Client: The target is a pyridoxamine 5'-phosphate oxidase family protein from Actinospicaceae: MSTSDTKPLAEIAPAQAIDLLASREVGRLVYTRRALPAITPVNYAVREGAVWIWTASTSSLAQAVRGAVVAFEVDEIDREARDGWSVVVLGVAELVVAPYELEQARELGPDPWVSGRREHLVRIPLQVVTGRRIGAAVADPAAAPAAARPGRLGSAAWSGLSEPLAPAGP

The starting design is a nanobody: QVQLVESGGGLVQPRGSLRLSCAASGFNIRYFSMSWYRQAPGKEREMVSTIRHNGSITNYSDSVKGRFTISRDNAKNTVYLHMNSLKPEDTAVYYCNAGDPYPIPWGQGTQVTVSS

Predicted structure:
């Protein structure tokens, strides 16, 4: 068969990519642990201009993400239609540990799928949001096509909990 | 395109009231804290009030506490500022924005003038 089944790859505007990001409940956190890449599926919420993830105080995740640049990825791919979308967030991850800050931020975390220790919150500001779409997306409640690239790091993060983003590497 | 349109300003007598609206399009405010700011002639823009995505926590600058109330209607993609007990010092152009980390262009604002 010819290549007529191939579909275009298009960029999604950051605002539309945020709607897609918020339309799912599980994504993949990509971070560095002991100088190696780590990828962990996590339940998350999108609120207050950030991705929020509950974690246990003793987790390797909690130790690895404080002040580190991380990536967060969510996608939905329809194998039969050969279409779908992906969204990547880059941001400086912050860990909310202090009891008074946690109390003010508690409602920002996701409703968990499984019971577990919700001791600390990881915050990933929506500093750089990049979306890609293959073909016509399966109907997604928030997804309207848009073609803008965010292209940069770093509006100020949630001011109560974070420092300004350090520049990404070269 | 992302846009914020402020409205509801006007000329009002001291101790009067106004209700400002901020209509957003091109993005969904339900994922963001939203804030009102104001800028008087010759001064820097200053934060007036902030409201969380679901309305659960609100904050106010000391100069407006007890007089102004911020609210939001996420279904209408709109934020409000109810201003009571207005003073001449409240005269300014009022703007809304999400602030950070997502860069939202400023709207034109809405002028509030409290007669002296």

How does it sit on the target?

Consultant: All structures and binding effects here are model predictions, and experiments might show something different. Numbering runs sequentially along each chain, without an antibody scheme.

In the binder's first recognition loop, CDR1, Tyr31 lies against the target's helical residues Ile18, Asp19 and Ala22 and hydrogen-bonds to Asp19. Its backbone pairs with that of a target loop at Glu48 and Gly49. Binder Phe32 rests on that glycine, while binder Ser33 and His53 hydrogen-bond to the glutamate. In CDR2, Arg52, Asn54 and Ser56 gather around target Glu107. In CDR3, Pro101 meets target Gly49, Pro125 and Leu126, and Tyr102 meets target Pro14.

Client: What does H53Y in CDR2 do?

Consultant: It is expected to enhance affinity. Like histidine, tyrosine lies against target Arg47 and Glu48 and keeps a backbone hydrogen bond to Glu48, but it also reaches target Leu108. The binder shifts, and both the histidine's side-chain bond and binder Ser33's backbone bond to Glu48 disappear. Covering a hydrophobic leucine with the larger ring plausibly outweighs those losses. This candidate becomes the best design so far.

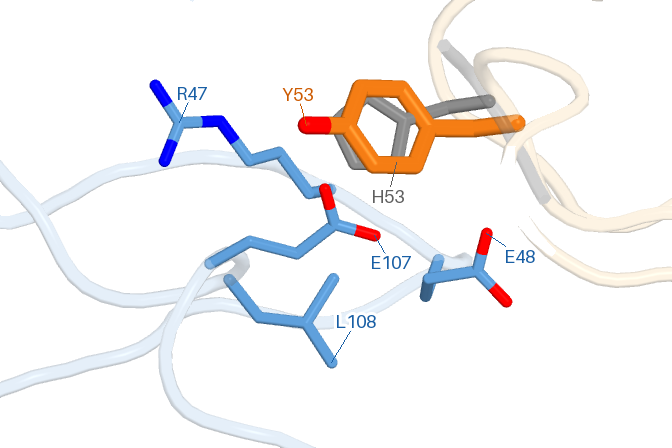
H53Y, with the old side chain in gray, the new one in orange, and target Arg47, Glu48, Glu107 and Leu108 in blue. Dashes in these pictures mark polar contacts in a single prediction; a bond that most other predictions lack is treated as absent in the text.

Client: And S33N, in CDR1?

Consultant: That candidate is a far poorer predicted binder. Serine's hydroxyl bonds to target Glu48, whereas with asparagine the nanobody cannot be placed reliably. The longer amide may not fit so close to the target loop. Serine stays.

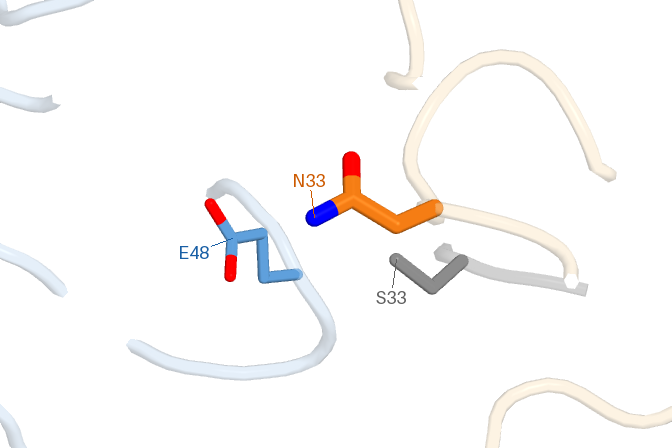
S33N beside target Glu48.

Client: How does Y31H fare?

Consultant: Predicted affinity is about the same. Histidine keeps the hydrogen bond to target Asp19, the contact with Ile18 and the backbone pairing, but loses tyrosine's packing against Asp19 and Ala22. As the pose adjusts, binder Arg52 gains a salt bridge to target Glu48 and settles against Glu107, which may compensate. The substitution is not carried forward.

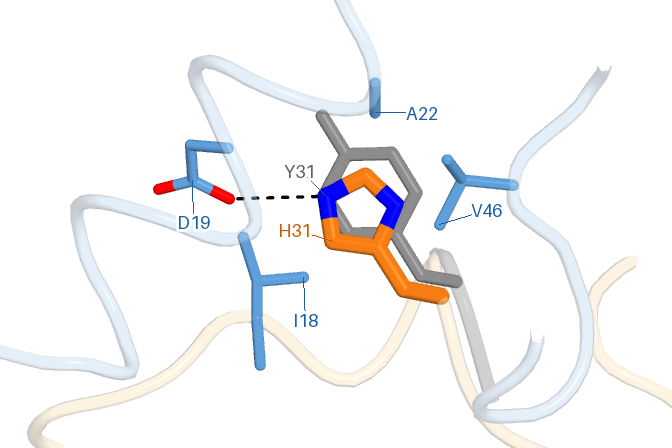
Y31H with target Ile18, Asp19, Ala22 and Val46.

Client: What about N54L, in CDR2?

Consultant: It is expected to reduce affinity sharply. Asparagine donates a hydrogen bond to target Glu107, and leucine, though similar in size, has nothing to offer a carboxylate. That is a possible cause, but there is no dependable model of this complex to check it against.

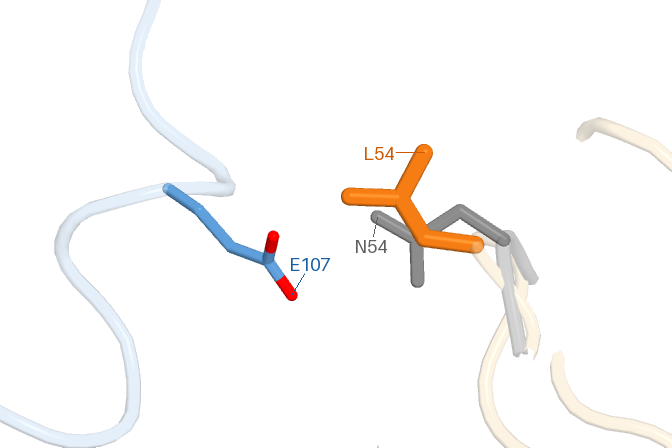
N54L near target Glu107, with the variant overlaid on the earlier design's pose.

Client: And N54G at the same position?

Consultant: This too is expected to be a much weaker binder, with no credible bound arrangement. Glycine adds no bulk, so crowding cannot explain both results. Both substitutions remove the amide, which suggests that it matters for bonding to target Glu107 or for shaping CDR2. The binder keeps Asn54.

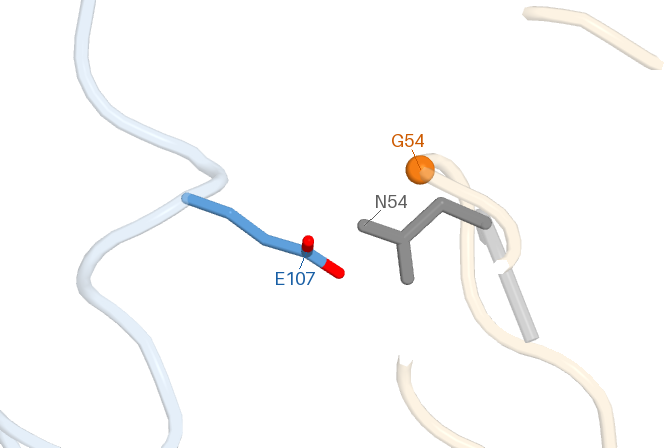
N54G alongside target Glu107.

Client: What happens with R52I?

Consultant: Expected affinity hardly moves. Arginine forms a salt bridge with target Glu107 and a hydrogen bond to the backbone of Gln104. Isoleucine, in a shifted pose, retains only the packing against target Glu48. Salt bridges often yield little net benefit because both charges must shed water, and that may apply here. Arg52 remains in the best design so far.

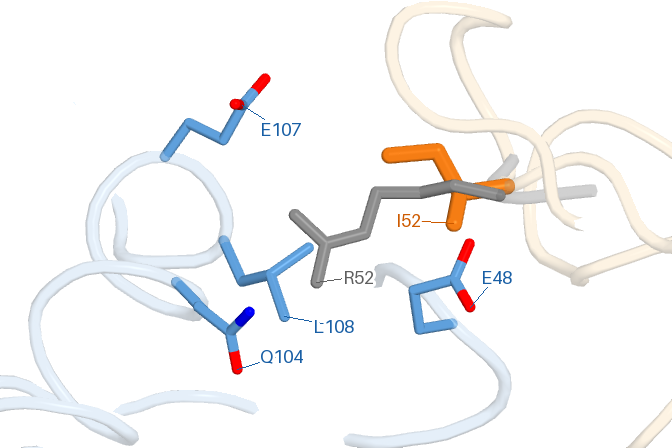
R52I among target Glu48, Gln104, Glu107 and Leu108.

Client: How about G26R, at the start of CDR1?

Consultant: It gives a better predicted binder and is carried forward. Glycine only grazes target Ala15, and after a change in pose arginine brushes both Ala15 and Gln16. Such faint contacts do not explain the gain. A positive charge might suit this generally acidic site, or replacing a flexible glycine might steady the loop.

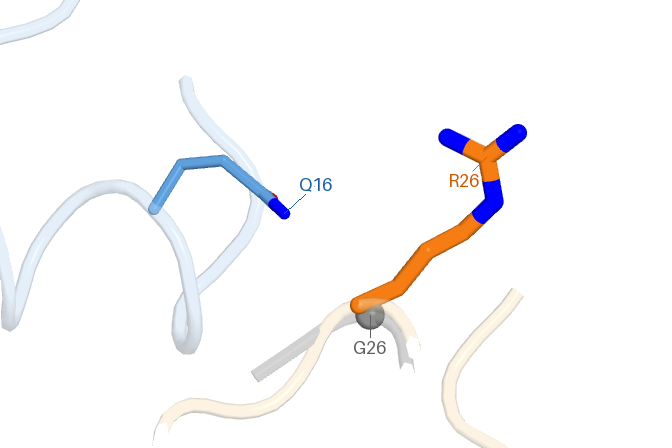
G26R near target Gln16, with the old binder overlaid on the new pose.

Client: What does S33A do?

Consultant: It leaves predicted binding essentially level. The hydrogen bond to target Glu48 goes, the pose moves, and alanine makes only glancing contact with that residue. The bond therefore looks dispensable, and asparagine's trouble here was more likely size or shape. This candidate is set aside.

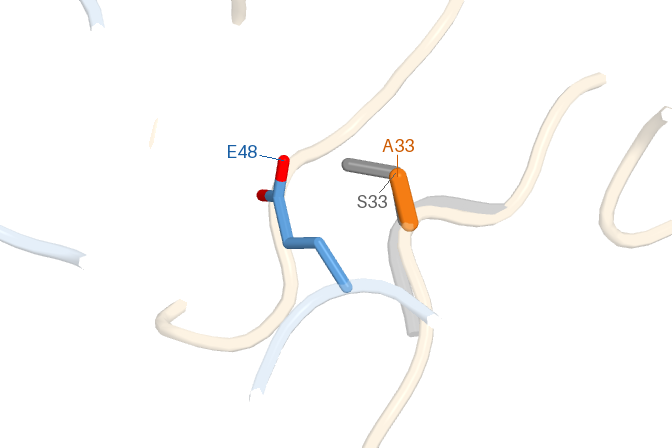
S33A next to target Glu48, with the old binder superposed on the new pose.

Client: And F32L, next door?

Consultant: A large loss of affinity is expected. In the best design so far, Phe32 nestles against target Gly49 and Leu126, while the leucine variant has no trustworthy pose. Glycine leaves the target backbone exposed, and a flat ring may cover it in a way that a branched side chain cannot. Phenylalanine stays.

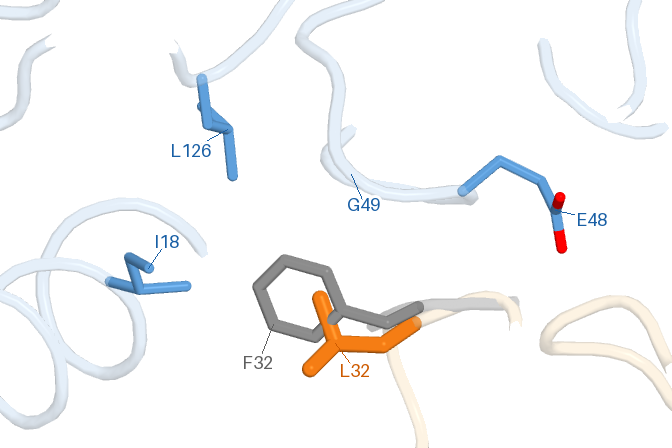
F32L laid onto the earlier design's pose, with target Ile18, Glu48, Gly49 and Leu126.

Client: What about F32W, N54Q and S56R together?

Consultant: The combination is a far poorer predicted binder and is dropped. It enlarges the ring that meets target Gly49 and Leu126, and lengthens the side chains at 54 and 56 that hydrogen-bond to target Glu107. The chemistry is broadly preserved, so geometry may be the problem. With no reliable complex and simultaneous changes, no single substitution can be blamed.

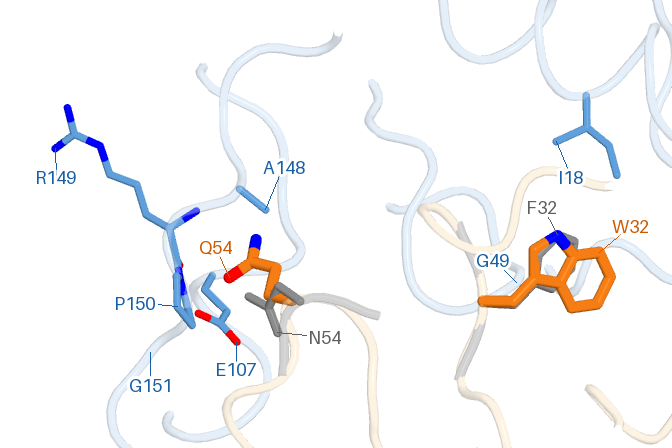
F32W and N54Q laid onto the earlier design's pose, with target residues including Ile18, Gly49 and Glu107.

Client: How do F27V, S33A and P101G fare as a set?

Consultant: Together they are expected to enhance affinity, making this the best design so far. In CDR1, Val27 sits against target Ala15, which phenylalanine only skimmed, and Ala33 trades serine's hydrogen bond for packing against target Glu48. In CDR3, Pro101 lay against target Pro125, Leu126 and Gln127, whereas glycine just brushes Gly49, Arg123, Pro125 and Leu126.

The nanobody repositions, its Arg52 gaining a salt bridge to target Glu48 and its Phe32 leaving target Leu126. Smaller side chains may let it seat more comfortably. S33A alone made little difference, but the credit cannot be divided further.

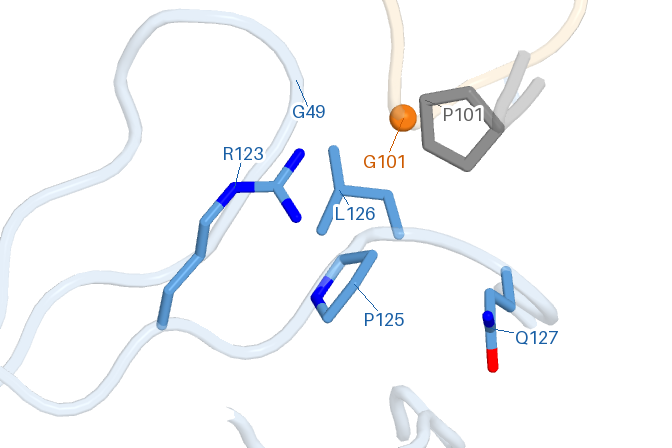
P101G with target Gly49, Arg123, Pro125, Leu126 and Gln127.

Client: And F32Y, N54F and G101L together?

Consultant: That candidate is expected to be a much weaker binder and is not kept. Before the change, Phe32 rests on target Gly49, Asn54 only lightly touches target Glu107, and Gly101 skims the patch around target Pro125. Each substitution adds bulk, and no convincing pose emerges. Crowding is plausible, as is the loss of Asn54, which was costly by itself earlier.

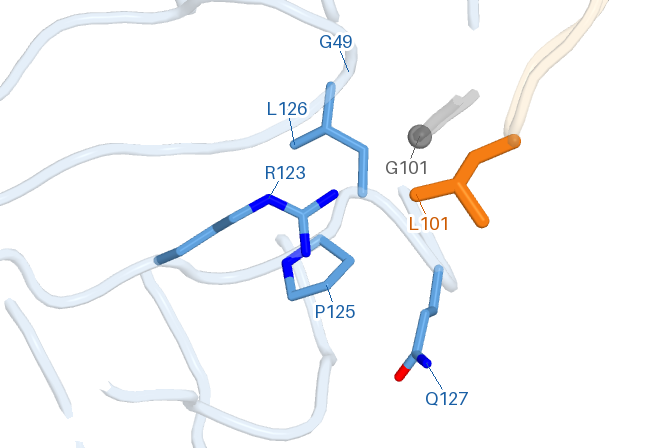
G101L facing target Gly49, Arg123, Pro125, Leu126 and Gln127.

Client: What does G99N do in CDR3?

Consultant: It is neither a better nor a poorer predicted binder. Glycine has no consistent contact with the target, while asparagine reaches Pro167 near the target's C-terminus. That tail may be too mobile for the contact to count for much. Gly99 is retained.

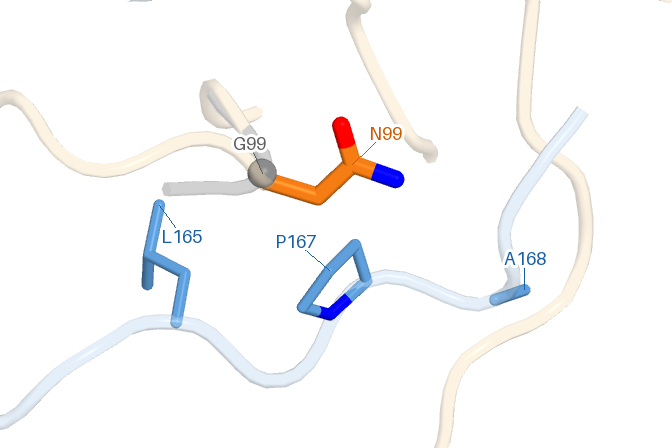
G99N with target Leu165, Pro167 and Ala168, the old binder overlaid on the new pose.

Client: How about Y31K?

Consultant: Lysine is expected to reduce affinity greatly. Tyrosine covers target Ile18, Asp19 and Ala22 and bonds to Asp19. Lysine could in principle pair with that aspartate, yet its complex cannot be modelled with confidence. Since histidine was tolerated, the position seems to favor a flat ring with a polar group. Tyr31 stays.

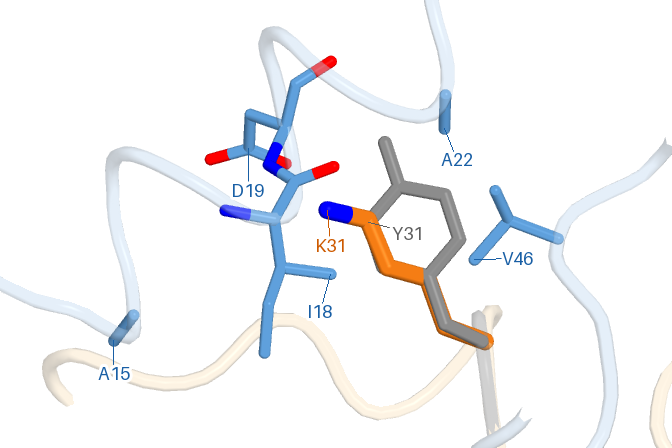
Y31K laid onto the earlier design's pose, with target Ala15, Ile18, Asp19, Ala22 and Val46.

Client: And D100Y, in CDR3?

Consultant: This is expected to be a stronger binder, and it becomes the best design so far. Aspartate makes only marginal contact with target Glu48, Gly49 and Arg123. Tyrosine lies against target Arg123 and Pro125 and hydrogen-bonds to Glu94 and Arg123. The pose shifts, and binder Ala33 loses its packing against Glu48. The gain probably comes from a ring and hydroxyl that reach the target's strands, and removing a negative charge near Glu48 may also help.

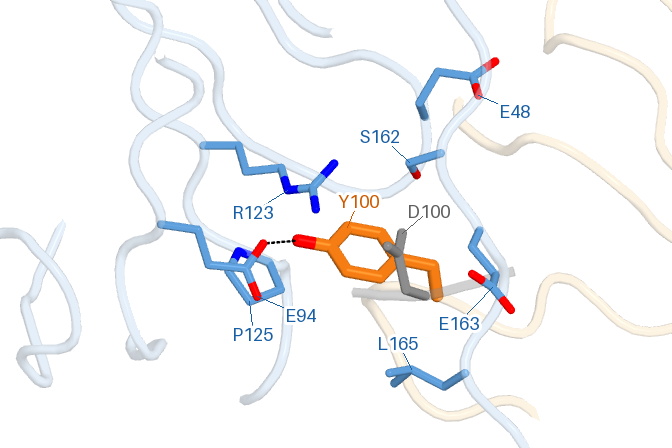
D100Y with target residues including Glu48, Glu94, Arg123 and Pro125, the old binder overlaid on the new pose.

Client: What about Y53E, G101N and Y102W together?

Consultant: They make a far poorer predicted binder, so none is adopted. Tyr53 lay against target Arg47, Glu48 and Leu108, and glutamate would remove that ring while bringing like charges together at Glu48. Asparagine adds bulk where Gly101 skirts target Pro125 and its neighbors, and tryptophan enlarges the ring that meets target Pro14 and Ile18. Without a reliable pose, any of these could be responsible.

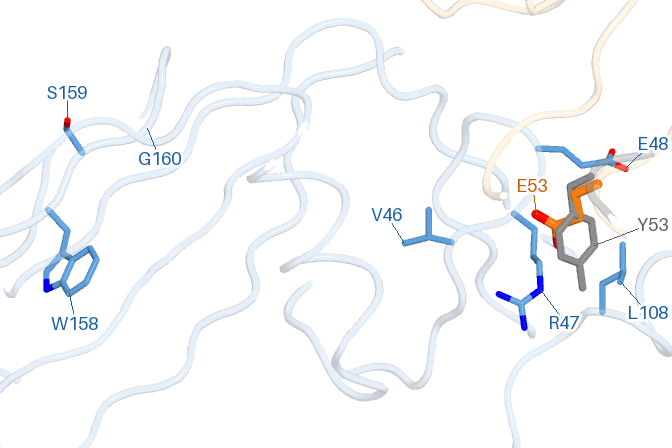
Y53E with target residues including Val46, Arg47, Glu48 and Leu108.

Client: Which design comes out best overall?

Consultant: The one carrying G26R, F27V, S33A, H53Y, D100Y and P101G. It is expected to be a much stronger binder than the starting design, and its interface is modelled with confidence. Its sequence is: QVQLVESGGGLVQPRGSLRLSCAASRVNIRYFAMSWYRQAPGKEREMVSTIRYNGSITNYSDSVKGRFTISRDNAKNTVYLHMNSLKPEDTAVYYCNAGYGYPIPWGQGTQVTVSS

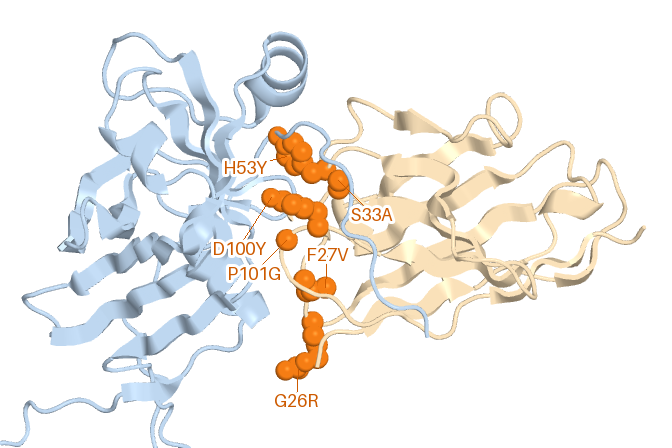
The whole final complex, with the target in pale blue, the binder in pale orange and side chains that differ from the start as orange spheres.

Client: So what does this target want from a binder?

Consultant: The predictions favor aromatic side chains arranged around the target's Glu48 and Gly49 loop. Binder position 31 suits a polar ring that covers target Ile18 and bonds to Asp19 while the backbone pairs with the loop. Phenylalanine is preferred at 32, over target Gly49. Tyrosine at 53 extends to target Leu108, and tyrosine at 100 engages target Glu94, Arg123 and Pro125. Binder Tyr102 covers target Pro14 and Ile18, though its contribution is never isolated.

Near target Glu107, the predictions favor keeping binder Asn54, even though its direct contact fades. Binder Ser56 and Arg52 bond to that glutamate, but isoleucine serves about as well at 52. Position 33 suits a small residue, serine or alanine. Arginine is favored at 26 for unclear reasons, while Val27 and Gly101 are supported only as part of a set.

The predictions argue against losing the ring at 31 or 32, placing asparagine at 33, or replacing Asn54. Combinations that enlarge several interface residues at once also fare poorly, including one that puts an acid at 53 beside target Glu48.